User: An arginine stands out in a site otherwise rich in leucine and isoleucine. It belongs to the zinc-binding loop region of a homing endonuclease domain-containing protein from Lipomyces tetrasporus.

Target: MRNQINYLDSIGQERAIAIVDSKQQSSRTNLTGCWLFHGSLNSDGYGQVWVKPNHLVTATGRSVQKAYLIHIIAYISKYPEEYDRASHISHLCANRQCFNPRHLCQESPQLNNQRKGCNGTILCINKHILSHCNHSPQCIKLKIEDCCRGRLTTKRPRTY

Starting 64-residue minibinder: NPGEFTEQELMMIRVIQELFKYLPEEDIEQLKEKGQDITEEDLKELQEKYPKAKKEVYKKFFLQ

Predicted starting complex, target first:
């Protein structure tokens, strides 16, 4: 059994929406639409926020704050009916600081491992084409490459 | 939808593709180095610096 906190029970969708809206305002974005969290990270590099969970008090009756992962908060804000606390929430963009729901999916650890090393979408300079990866959902990364570039076809040779 | 670029993200990517046809090599190398960190401001600055590139992007995407 996985020892996973249930974010819907602890926070709920309405508070999750409010938290995400607040943190998105201070986030940095990139070309692929990542929402890069501005705040503390845990030891694994994931963005975290401190929230007083529902129905959790100390023996003295005080509410306590606990650290929650912002990307999981974002997931339940958008997909509460699909949420399974036992499932892994993967980043399609590979940016651990990202909390854009479009960049998140529930999948097995095996499927998540298959994304490692994927270049995502390749923008090929010399052929002027855009090539997407075959994952489902596809990875949301962009790499700009020369693709099929040779010394005789450019004024400057490749250095790689 | 997860795994899908928005129309705005796709438009910026297509503007970058068109710019590759008209930019000098050193500006292309700078875009390659930035990759996903390219901003709308970066693209505006390049189009101001190179009037032919600006004209061709406008023709391709805004006169249709």

How does the binder sit?

Expert: Its opening loop and E9 meet that arginine, target R102. Helix 1 lies against target L31, L123 and I125, helix 2 reaches target I125 and I144, and the following loop runs alongside target L31. All structures and outcomes here are computed, with no experimental check.

User: The starting design is the baseline, and the first mutation is I28G. In helix 2, I28 packs against target I125. Would this variant lose grip?

Expert: Yes, its predicted grip loosens. Glycine makes no steady contact, probably leaving I125 less covered, and it also tends to destabilize helices.

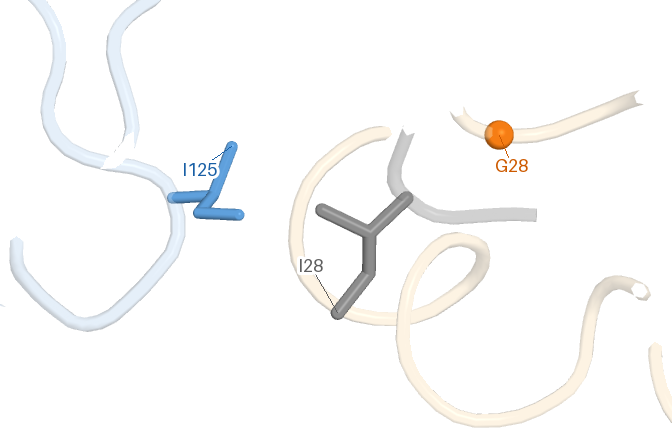
I28G beside target I125, with the old side chain gray, the new one orange and target residues blue. Only one of the repeated predictions is pictured each time, with dashes for its possible hydrogen bonds; the description keeps to bonds found in a majority of the models.

User: Next is E25Y/I28F/Q36V. In helix 2, E25 has no steady partner and I28 meets target I125. Loop residue Q36 packs against target T32 and L142 and hydrogen-bonds to the L31 and L142 backbones. Harmful or helpful?

Expert: Very harmful in the prediction. Y25 reaches target K155, but F28 only grazes I125, and V36 keeps the L31 bond while losing L142. Valine has no side-chain amide for hydrogen bonding, which may contribute, though the mutations cannot be separated.

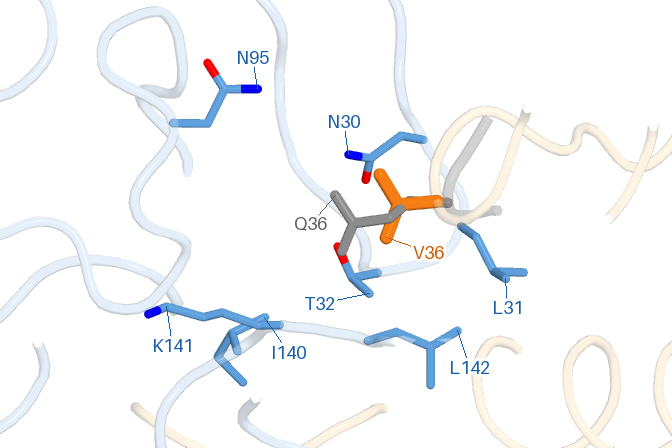
Q36V with target N30, L31, T32 and L142.

User: Consider G3K/F20A/Q30E. Loop residue G3 hydrogen-bonds through its backbone to target R102 and Q138, F20 in helix 1 covers target L123, I125 and I144, and Q30 in helix 2 has no steady contact. Does the binder hold differently?

Expert: Not really; the modelled hold is similar. A20 keeps only I125 and E30 stays free, while K3 packs against target L92 and P137 and bonds to the P101 and L104 backbones. Gains may offset losses. The baseline stays.

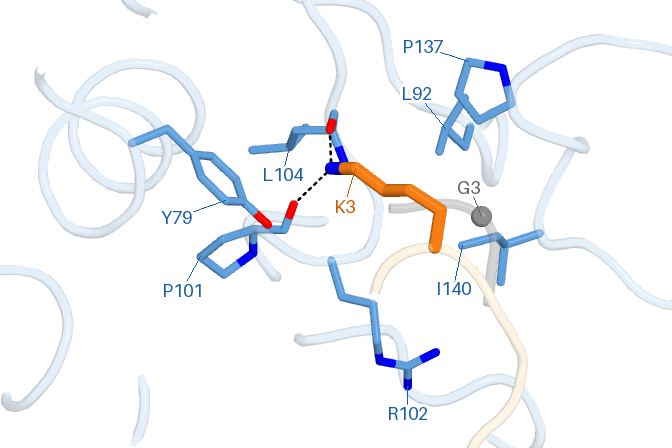
G3K with target L92, P101, R102, L104 and P137.

User: In E25P/E29L/I38A, the two helix 2 glutamates lack steady partners, and loop residue I38 rests on target L31. Is it worth synthesizing for tighter binding?

Expert: No, it is predicted to bind worse. A38 still meets L31 and adds a backbone hydrogen bond, while P25 and L29 find no partners. Binder K32 loses target I125, perhaps because helix 2 shifts, but no single cause is clear.

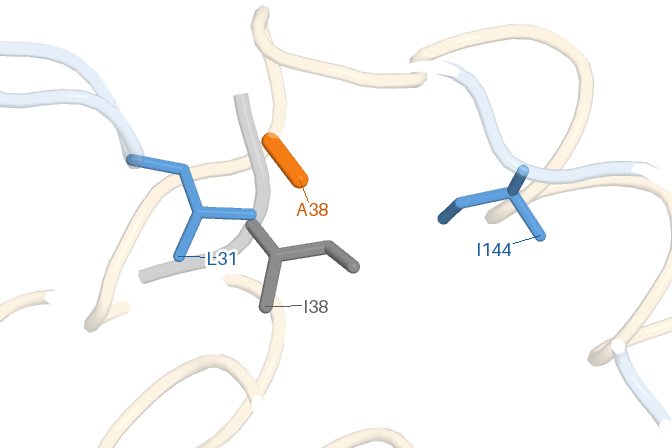
I38A with target L31 and I144.

User: Take E7K/K32E/I38F. E7 in helix 1 has no steady contact, K32 in helix 2 lies against target I125 and I144, and I38 against L31. Is binding increased, decreased or unchanged?

Expert: Greatly decreased, as computed. K7 stays free and F38 retains L31. E32 loses I125, packs against target I144 and E145, and bonds to the D146 backbone. Placing a negative charge beside two acidic residues is one plausible cost among the three mutations.

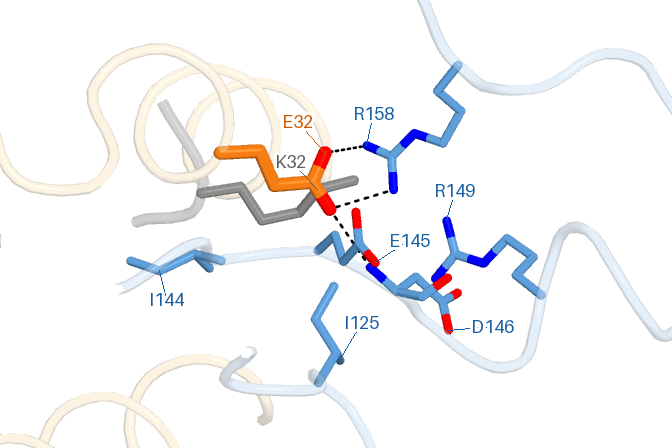
K32E with target I125, I144, E145 and D146.

User: Loop residue D37 only brushes target N30. Does D37S reduce affinity?

Expert: Yes, predicted affinity falls. Serine brushes N30 too, so the local contacts don't explain the drop.

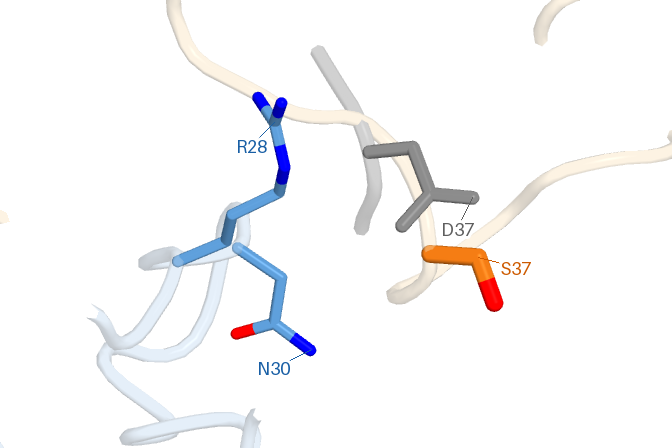
D37S with target R28 and N30.

User: I28L swaps the isoleucine touching target I125 for its isomer. Would the grip weaken?

Expert: Yes, it is expected to loosen. Leucine makes no steady target contact, and binder K60 ends up near the like charge of target K127. Isoleucine's shape seems to matter, since an equally hydrophobic residue fails to replace it.

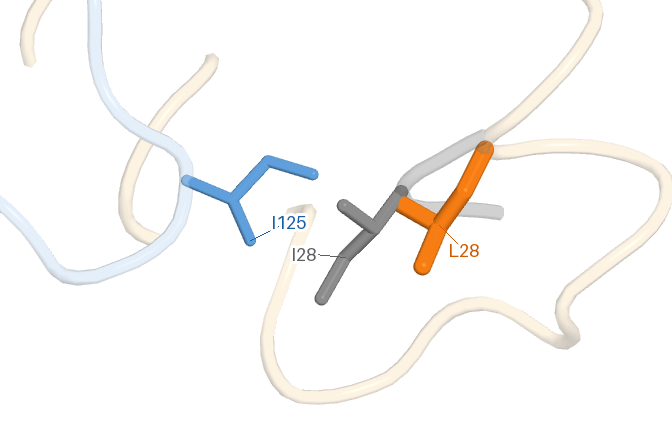
I28L beside target I125.

User: K21, in helix 1, leans on target H128. Is K21S harmful or helpful?

Expert: Neither; the prediction is roughly neutral. Serine hydrogen-bonds to target K127, which also forms a salt bridge with binder E18. The lysine's contact appears replaceable, and the baseline stands.

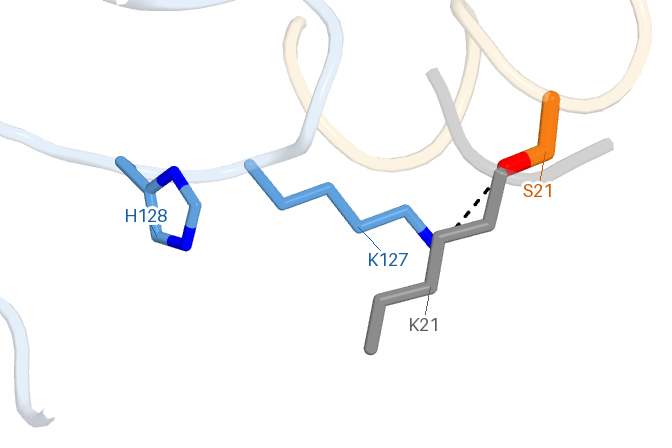
K21S with target K127 and H128.

User: Now N1P/I13M/I16L. N1 skims target R102. In helix 1, I13 packs against target L123, L130 and L142, and I16 against L31. Does the hold change?

Expert: Yes, the modelled binder holds on better, and this becomes the baseline. P1 still skims R102, M13 keeps L130, and L16 moves to L123. Binder Q17 gains contacts with target H128. Helix 1 may sit more comfortably, though no one mutation can take the credit.

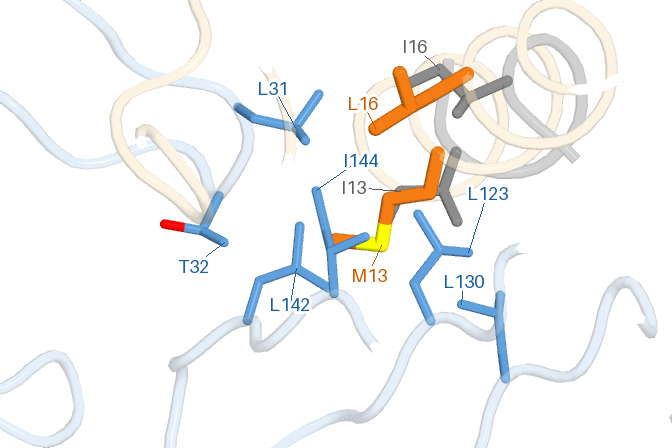
I13M and I16L with target L31, L123, L130 and L142.

User: On that baseline comes E9Q/Q17V/K32Y. In helix 1, E9 touches target T32 and G33 and forms a salt bridge with R102, while Q17 packs against L123 and H128 and bonds to the H128 and I129 backbones. K32 touches target I125 and I144 and pairs with D146. Worth making?

Expert: No, predicted binding is far worse. Q9 keeps only T32. V17 packs against target L123, K127 and I129 without hydrogen bonds, and Y32 keeps its packing and bonds to the D146 backbone. Both salt bridges vanish, which may contribute, but the effects are entangled.

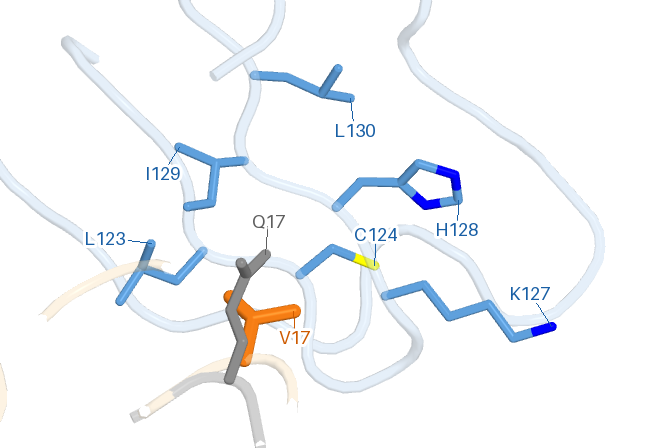
Q17V with target L123, K127, H128 and I129.

User: K32M alone replaces the lysine that meets target I125, I144 and D146. How would you classify binding?

Expert: Unchanged in the prediction, so it is not kept. Methionine lies against target I125, E145 and D146. The salt bridge seems dispensable when a long, flexible side chain remains.

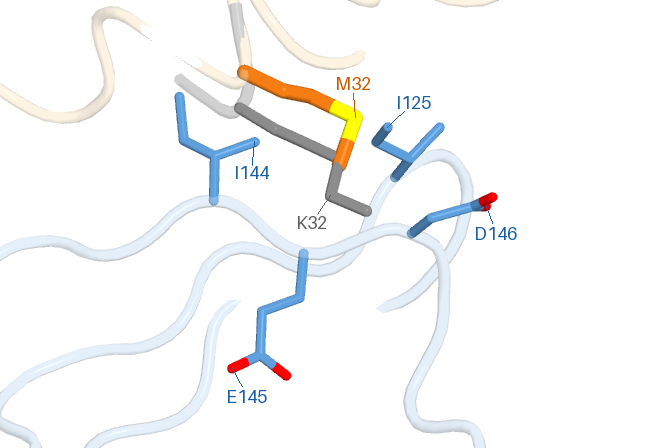
K32M with target I125, I144, E145 and D146.

User: K21 still rests against target H128. Does K21Q lower affinity?

Expert: No, computed affinity is steady, and the baseline is retained. Glutamine only grazes target I125, R156 and R158. As with serine, giving up this H128 contact seems to cost little.

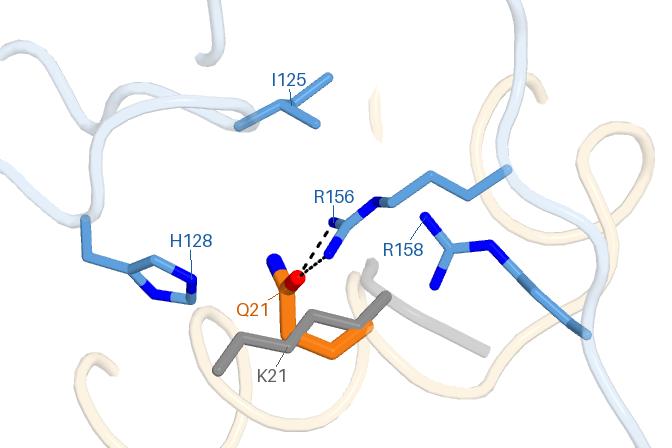
K21Q with target I125, H128, R156 and R158.

User: I38 now both packs against target L31 and shares a backbone hydrogen bond with it. Would I38Y lose grip?

Expert: No, the predicted grip stays the same, as does the baseline. Tyrosine preserves both interactions, and its ring finds no additional partner.

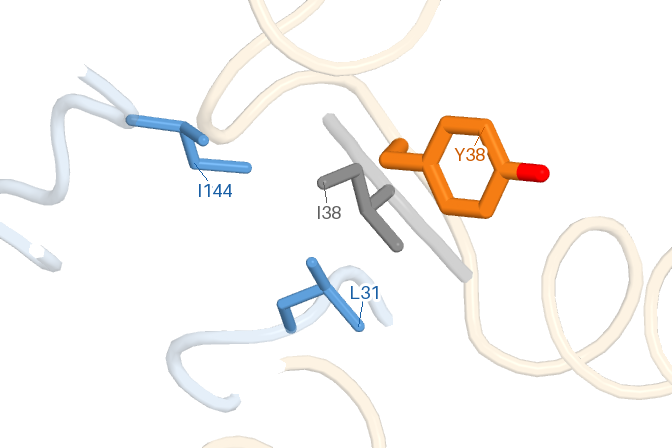
I38Y with target L31 and I144.

User: M12, in helix 1, makes only glancing contact with target L31 in this baseline. Does M12I harm or help?

Expert: Neither, by the prediction, and it is left out. Isoleucine packs against L31, but binder Q17 loses a hydrogen bond to target H128, so the changes may cancel.

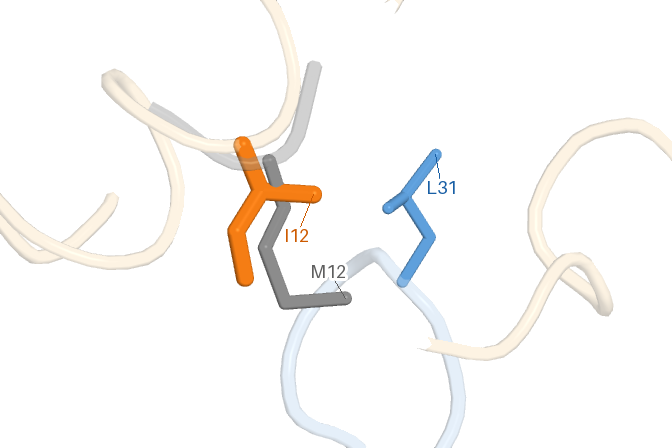
M12I beside target L31.

User: I38E puts a charge where isoleucine packs and bonds with target L31. Any difference in hold?

Expert: Not really; the modelled hold is as before, so I38 stays. Glutamate keeps the packing and backbone bond, as alanine, phenylalanine and tyrosine do. The backbone probably matters more here than the side chain.

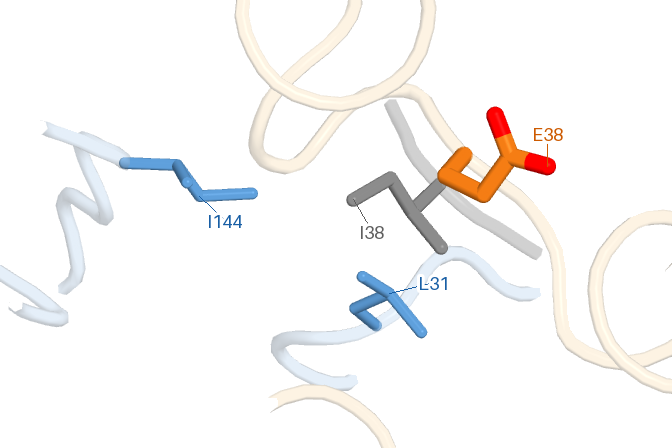
I38E with target L31 and I144.

User: Next, G3V/E9R/I28V. G3 bonds to target R102 and Q138, E9 touches T32 and G33 and pairs with R102, and I28 meets I125. Is this one to synthesize?

Expert: No, it is expected to bind much worse. V3 loses its hydrogen bonds and V28 hardly reaches I125. R9 keeps its packing and bonds to the target N30 backbone, but replaces the acid facing R102 with a like charge. Any of the three could contribute.

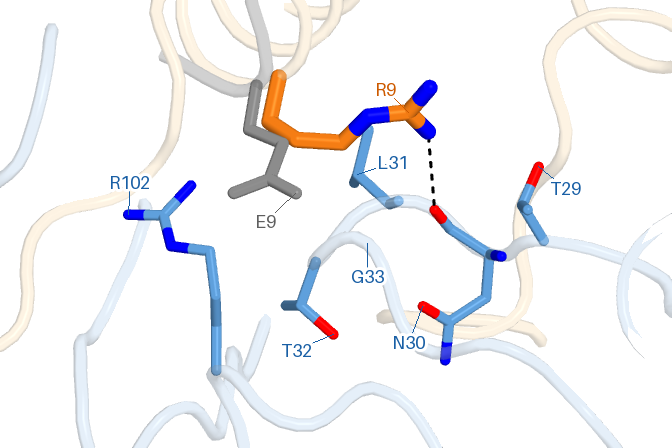
E9R with target N30, T32, G33 and R102.

User: Q17 packs against target L123 and H128 and bonds to the H128 and I129 backbones. With Q17L, is binding up, down or unchanged?

Expert: Predicted binding increases, and Q17L joins the baseline. Leucine gives up the hydrogen bonds but packs against target L123, I125 and H128, while binder F5 and L10 gain target Y160. Covering the hydrophobic patch seems to outweigh the lost bonds. The shorter valine tried earlier does not reach I125.

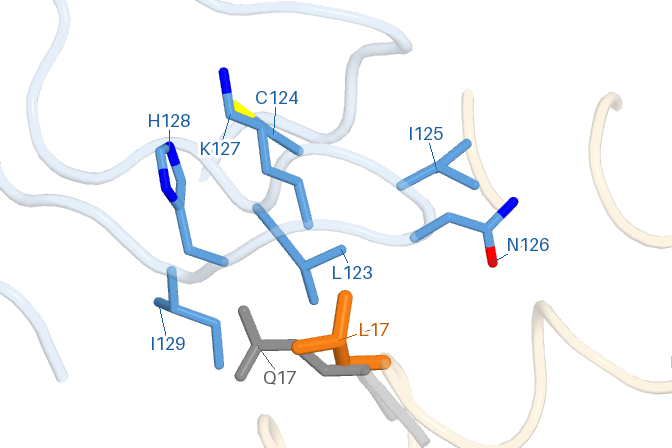
Q17L with target L123, I125, H128 and I129.

User: F20 spans target L123, I125 and I144. Does F20H reduce affinity?

Expert: Yes, modelled affinity decreases. Histidine packs against target I125 and N126 and bonds to the I125 backbone, leaving L123 and I144. A polar ring probably suits this patch poorly. Lost packing may not be the whole reason, since alanine is tolerated alongside other mutations.

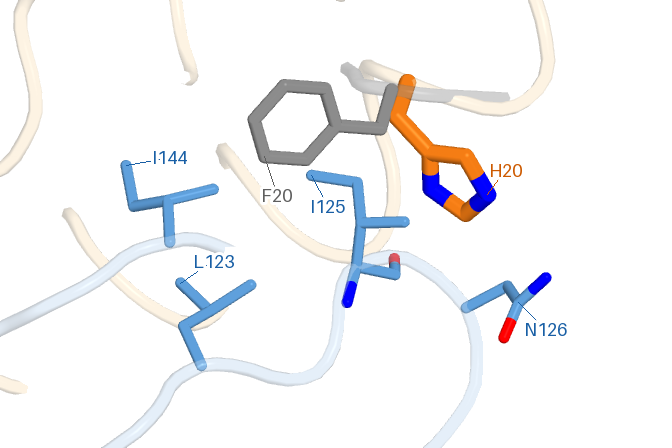
F20H with target L123, I125, N126 and I144.

User: F5, in the opening loop, nestles among target T32, T121, I140 and Y160. Would F5Y loosen the grip?

Expert: No, the expected grip is about the same, so it is not adopted. Tyrosine trades packing against T121 for a hydrogen bond to it and keeps the other partners, apparently an even exchange.

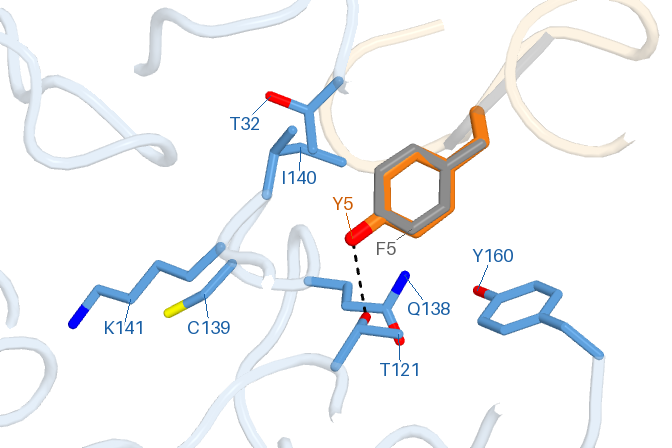
F5Y with target T32, T121, I140 and Y160.

User: Which design is best overall, and what does this target want?

Expert: The best carries N1P/I13M/I16L/Q17L. It is predicted to bind far better than the start, with a confidently modelled interface.

Final design: PPGEFTEQELMMMRVLLELFKYLPEEDIEQLKEKGQDITEEDLKELQEKYPKAKKEVYKKFFLQ

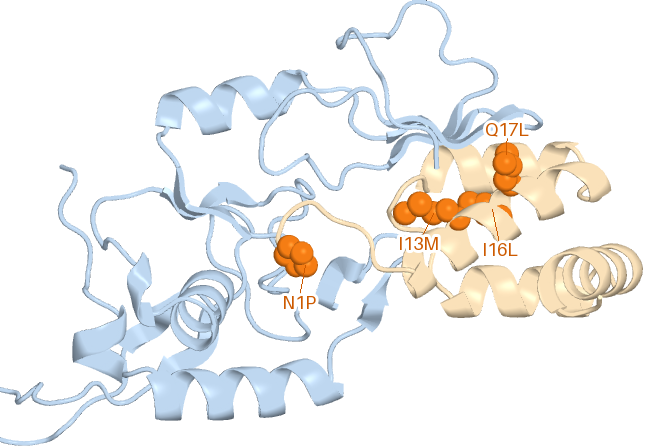
The final complex, with the target pale blue, the binder pale orange and side chains that differ from the start as orange spheres.

The predictions favor a hydrophobic face on helix 1, with binder L16, L17 and F20 covering target L123 and I125, and M13 against target T32 and L142. Leucine at 17 is the one improvement demonstrated alone. Binder position 28 prefers isoleucine, 32 accepts lysine or methionine, and 5 takes phenylalanine or tyrosine.

Around that core, they favor keeping binder E9 opposite target R102 and the backbone hydrogen bonds from G3 to R102 and I38 to L31. Binder Q36 is also worth preserving, though evidence for positions 3, 9 and 36 comes only from combined mutations. Side chains at binder 21 and 38 can vary, and 12 tolerates isoleucine.

The predictions argue against glycine or leucine at binder 28, histidine at 20, serine at 37 and, less certainly, an acid at 32 beside target E145 and D146.